Client: How does the starting nanobody sit on its target, a four helix bundle protein from Alphaproteobacteria?

Target sequence: MTLAESCYAFTKPFPREEMFGLTSQIRRAAASVAANIAEGHGRESTVSFVHFLRIAQGSLKELETHLLPSGRVGLTQPEPLNAIVKRCESVGRQLRALIRSLQRRVEIEKGSR

Starting nanobody: QVQLQESGGGLEQPGGSLRLSCATSGVNLSNSVMGWYRQAPGKQRELVATFFLREPIGYADFVEGRFTISRDNAKNTVYLQMNGLRPEDTAVYYCHAYTARSPDEPADEYWGQGTQVTVSS

Consultant: None of these binders has been made or assayed; structures and binding effects alike are computed. Numbering is sequential along each chain. The binder's CDR2 covers a largely nonpolar target patch around I37, V91 and L98, framework residues meet the target's H41, and CDR3 follows the target helix bearing S101, R104 and R105. Each trial makes replacements in the parent, the best binder so far.

Client: Does P106E improve complementarity with the target?

Consultant: No, predicted binding worsens greatly. The binder's proline rests against target R104, R105 and I108, and the variant cannot be placed reliably. Glutamate might seem suited to arginines, but the ring's shape and rigidity probably matter more.

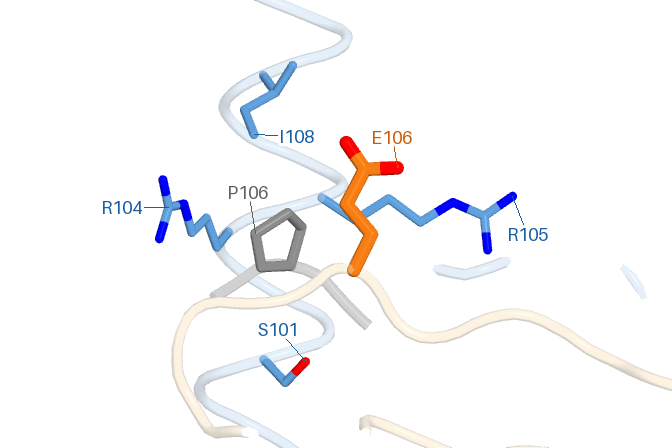
P106E beside target R104, R105 and I108, with the old side chain gray, the new one orange and target residues blue. Only one of the repeated predictions is pictured each time, with dashes for its possible hydrogen bonds; the description keeps to bonds found in a majority of the models.

Client: What is the net effect of A107K?

Consultant: A large predicted loss, with no dependable pose. The alanine nestles against target S101 and L102, its backbone hydrogen bonding to S101 and R105. Lysine is probably too long, and brings positive charge near an arginine.

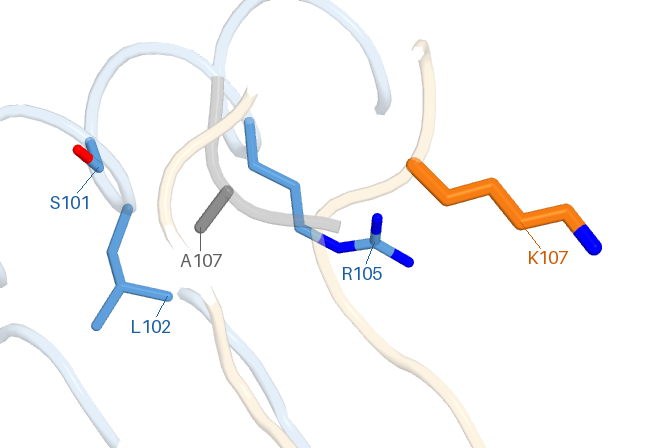
A107K overlaid on the parent's pose, with target S101, L102 and R105.

Client: Do E55N and A100L together raise affinity?

Consultant: No, predicted affinity falls sharply and the placement becomes uncertain. Binder E55 touches target T2, hydrogen bonds to L3's backbone and forms a salt bridge with R87, which neutral asparagine cannot do. Binder A100 only grazes the target, but either replacement could be responsible.

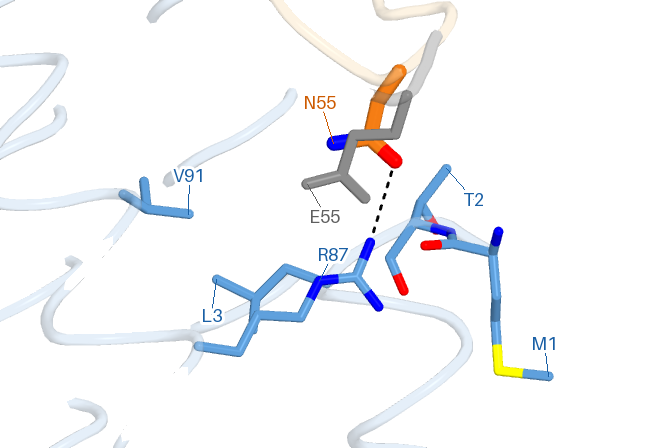
E55N with target T2, L3 and R87.

Client: Do I57P and D108E improve the fit?

Consultant: No, modelled binding is far worse, without a reliable pose. Binder I57 lies against target A34 and I37, while D108 pairs with target R105. Proline may distort CDR2, or the longer acid may misalign that salt bridge.

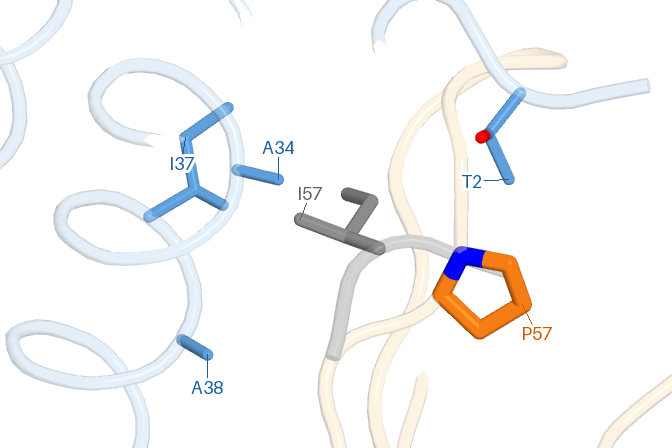
I57P overlaid on the parent's pose, with target A34 and I37.

Client: What does F52L do overall?

Consultant: It gives a predicted loss. The phenylalanine sits among target I37, Q94, L95 and L98. The variant's placement is uncertain, but leucine, though also hydrophobic, probably fills that space less well.

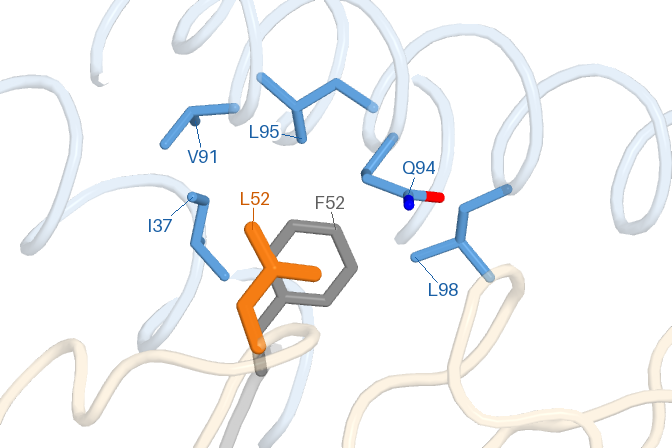
F52L with target I37, Q94, L95 and L98.

Client: Is E55T with P106Q a gain in affinity?

Consultant: No, computed affinity drops steeply, and no trustworthy pose emerges. The binder gives up both the acid facing target R87 and the ring against target I108, so the blame cannot be divided.

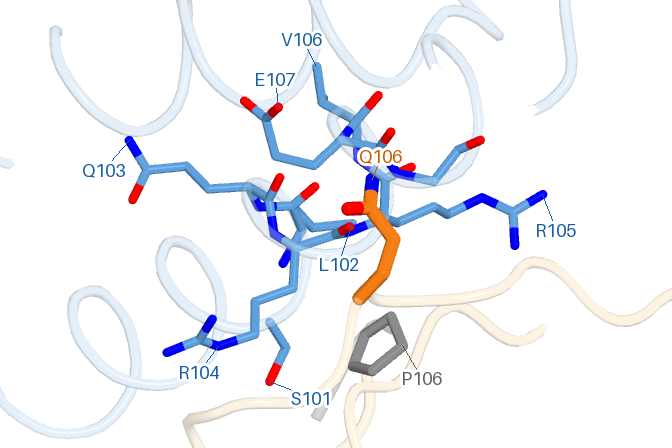
P106Q overlaid on the parent's pose, with target R104, R105 and I108.

Client: Do L53H and I57L improve complementarity?

Consultant: No, predicted binding is much poorer and the pose is unresolved. Binder L53 contacts target V91 and Q94, where histidine adds a polar ring. Leucine at 57 stays hydrophobic but branches differently. Either could spoil the fit.

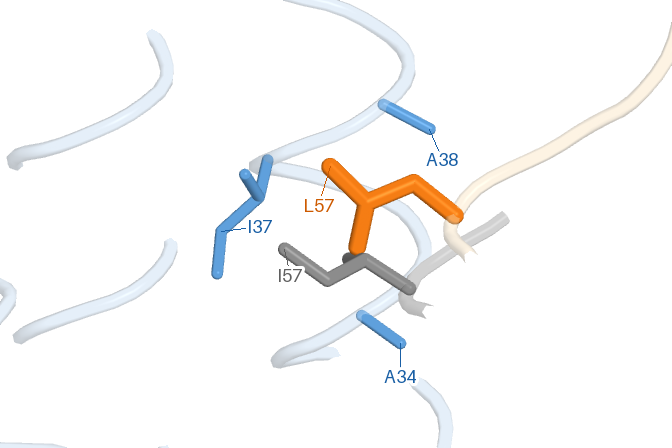
I57L with target A34, I37 and A38.

Client: What is the net effect of I57D?

Consultant: A large computed loss, with no settled placement. Target A34 and I37 offer a nonpolar surface, where aspartate would probably shed water without finding a partner for its charge.

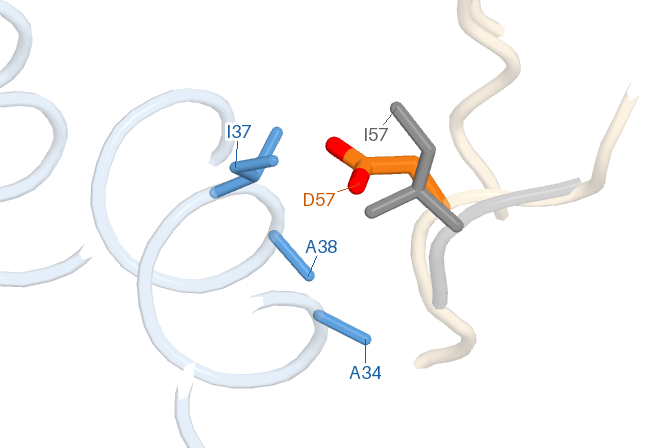
I57D overlaid on the parent's pose, with target A34, I37 and A38.

Client: Do L53A and R54S raise affinity?

Consultant: Yes, predicted affinity improves, and this becomes the parent. Alanine still reaches target V91 and Q94, and neither residue at binder position 54 makes lasting contact. Less bulk or less positive charge may help, but the contacts do not explain the gain.

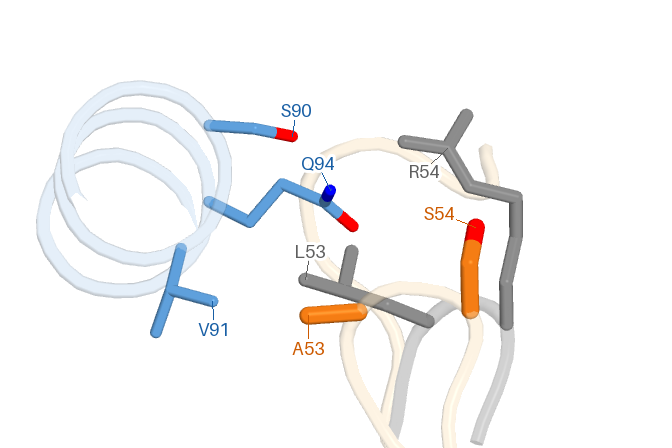
L53A and R54S with target S90, V91 and Q94.

Client: Do A53T and P106R make a better fit?

Consultant: No, modelled binding worsens greatly, leaving the pose in doubt. Threonine may crowd target V91 and Q94, while arginine replaces the proline beside positively charged target R104 and R105. Their effects cannot be separated.

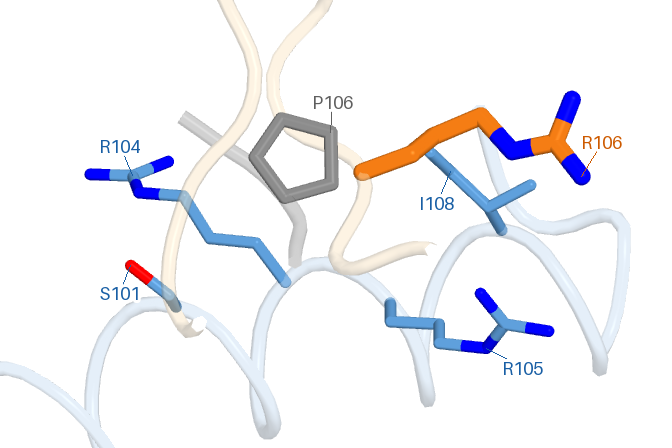
P106R overlaid on the parent's pose, with target R104, R105 and I108.

Client: How does P56V affect binding overall?

Consultant: Essentially no net effect is predicted, so the parent stays. The proline touches target T2, whereas valine takes over target A34 and I37 from binder I57. Binder E55 also shifts, touching target V91 and bonding to L3 through its own backbone. The loop seems to trade one set of contacts for another.

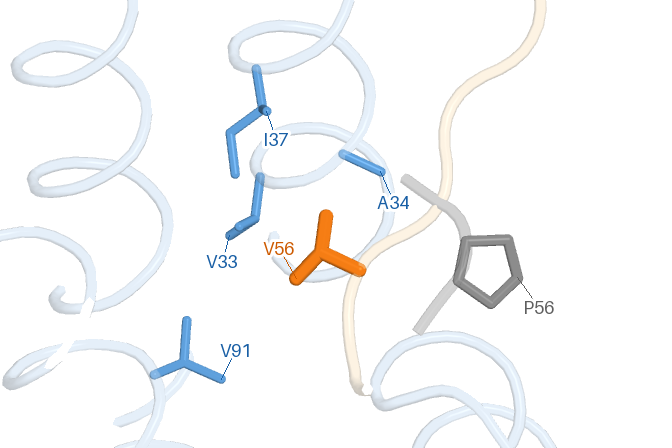
P56V with target A34 and I37, the old binder overlaid on the new pose.

Client: Is A107I a gain-of-affinity replacement?

Consultant: No, it reduces predicted affinity. Isoleucine touches target S101, L102 and R105, but alanine's backbone hydrogen bonds disappear. Binder D104 loses a hydrogen bond to target R104, and P106 leaves both arginines. The extra bulk apparently pushes CDR3 off the helix.

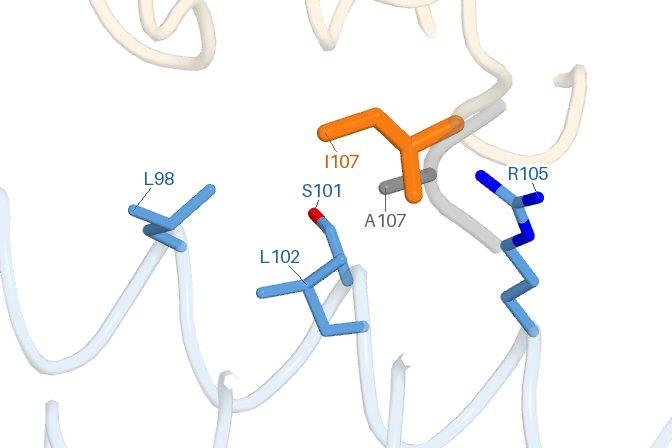
A107I with target S101, L102 and R105.

Client: Do S102L and P106Y improve complementarity?

Consultant: No, computed binding worsens, and the pose is unreliable. Binder S102 only brushes target S101. Losing proline's fit against target R104, R105 and I108 is a plausible cause, though leucine may contribute.

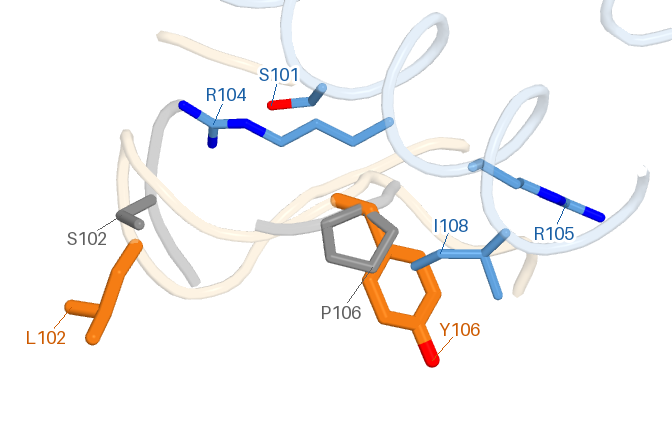
S102L and P106Y with target S101, R104, R105 and I108.

Client: What is the net result of F52D with E105R?

Consultant: A large predicted loss, with no credible placement. Aspartate puts charge where phenylalanine meets target I37, L95 and L98. Binder E105 hydrogen bonds to target S101 through its backbone, and arginine there could repel target R104. Both may hurt.

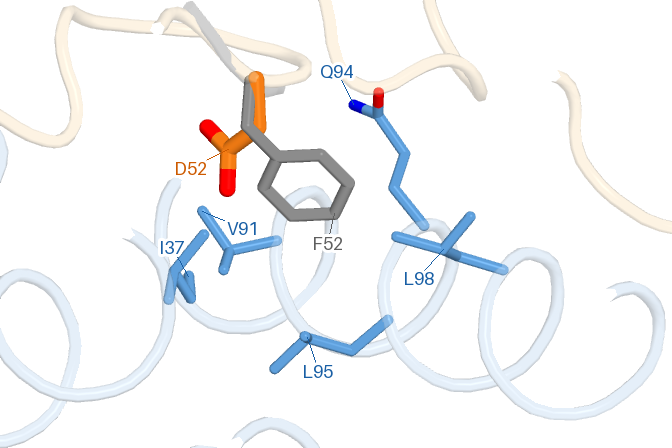
F52D overlaid on the parent's pose, with target I37, L95 and L98.

Client: Do G58N and Y98W increase affinity?

Consultant: Yes, predicted affinity rises greatly, and both are carried forward. Asparagine settles against target A38, which glycine hardly reaches. Tyrosine contacts target H41 and F49, whereas tryptophan spans F49 and L102. Binder T50 and H96 lose their hydrogen bonds to target H41, so better surface coverage may outweigh those bonds. Neither replacement can take sole credit.

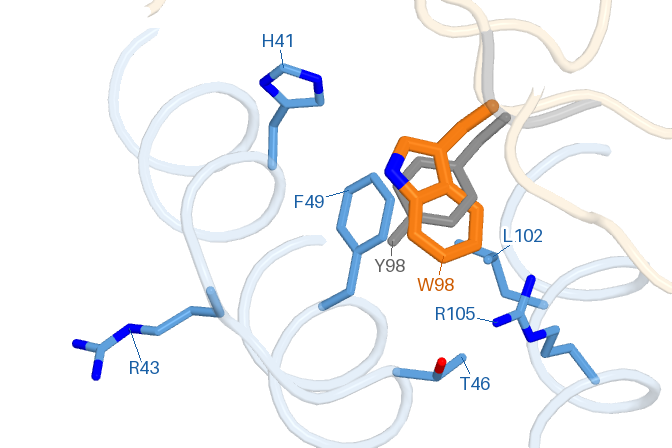
Y98W with target H41, F49 and L102.

Client: Does E105S improve the fit?

Consultant: Yes, modelled binding improves, making this the parent. Both side chains only skim target S101 and R104. Elsewhere, binder I57 gains target A38 and binder N31 loses target A97. These contacts offer no clear explanation.

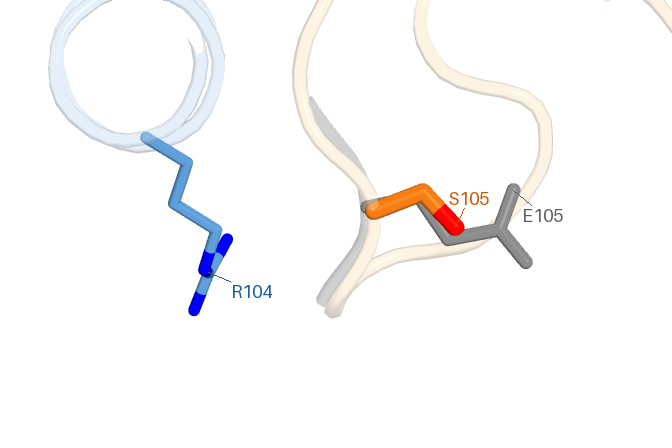
E105S with target R104.

Client: What is the net effect of I57V?

Consultant: A predicted loss. Isoleucine reaches target A34, I37 and A38, but valine keeps only A34. Binder N31, V33 and T50 gain contacts with target A97, F49 and H41 respectively, apparently too little to make up for the shorter side chain.

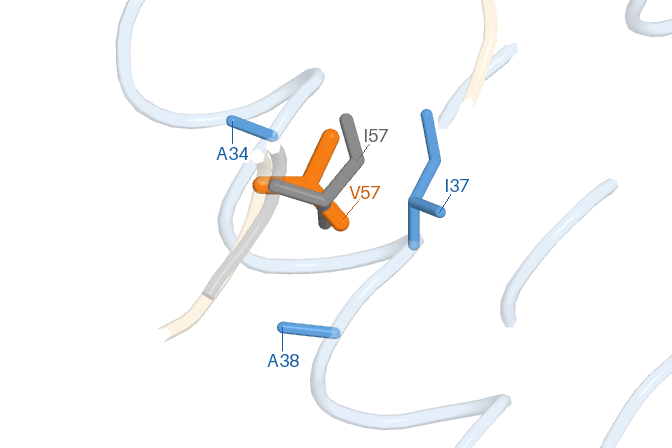
I57V with target A34, I37 and A38.

Client: Is S54D with S105R a gain in affinity?

Consultant: No, computed affinity falls steeply, without a dependable pose. Both serines are peripheral, 54 near target Q94 and 105 near target S101 and R104. Repulsion from R104 is again possible, but the aspartate could also be responsible.

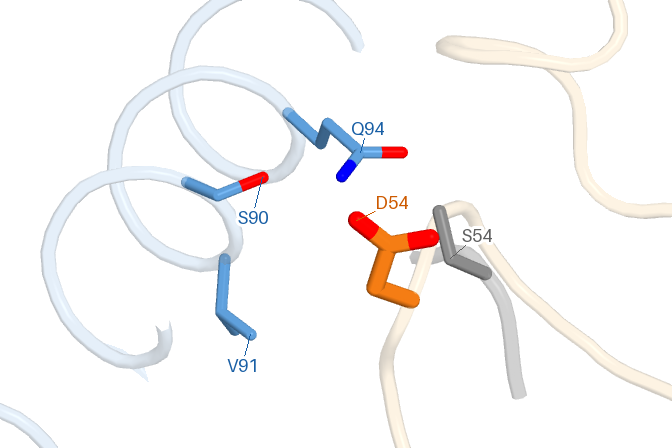
S54D overlaid on the parent's pose, with target S90, V91 and Q94.

Client: Do I57E and D104Y improve complementarity?

Consultant: No, predicted binding is far worse and the placement uncertain. Glutamate brings charge to the nonpolar target A34, I37 and A38, while tyrosine removes binder D104's salt bridge with target R104. Either could account for it.

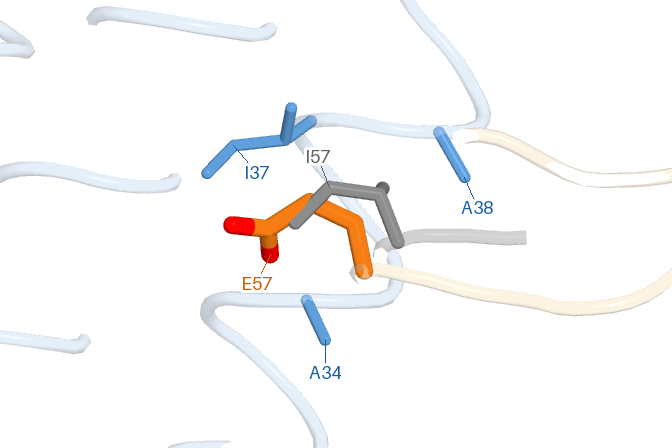
I57E with target A34, I37 and A38.

Client: Which design comes out best?

Consultant: The one carrying L53A, R54S, G58N, Y98W and E105S. It has a confidently modelled interface and far better predicted binding than the start.

Its sequence: QVQLQESGGGLEQPGGSLRLSCATSGVNLSNSVMGWYRQAPGKQRELVATFFASEPINYADFVEGRFTISRDNAKNTVYLQMNGLRPEDTAVYYCHAWTARSPDSPADEYWGQGTQVTVSS

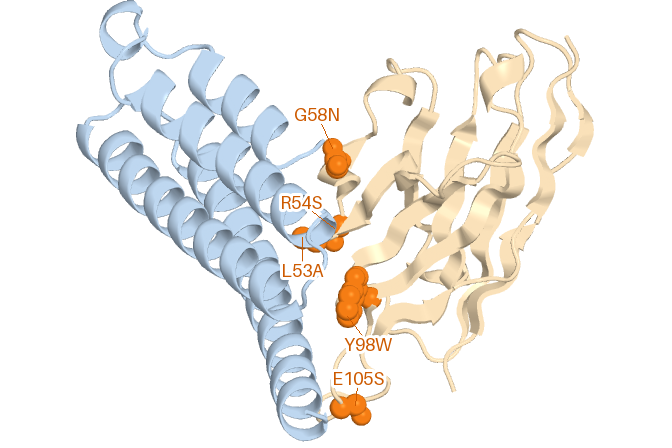
The final complex, with the target pale blue, the binder pale orange and side chains differing from the start as orange spheres.

Client: What does this target want from a binder?

Consultant: The predictions favor well-fitted hydrophobic side chains at the center: binder F52 against target I37, L95 and L98, and binder I57 across target A34, I37 and A38. They also favor W98 over target F49 and L102 together with N58 at target A38, and the small A53 and S54 as a pair.

In CDR3 they favor serine at 105, proline at 106 and a small alanine at 107, whose backbone can approach target S101. Binder acids E55, D104 and D108 pair with target R87, R104 and R105 and look worth keeping, though none is changed alone.

The predictions argue against smaller or charged residues at binder positions 52 and 57, replacing P106, and adding bulk at 107. Positive charge at binder positions 105 to 107 also looks unwise, though no trial isolates charge as the cause.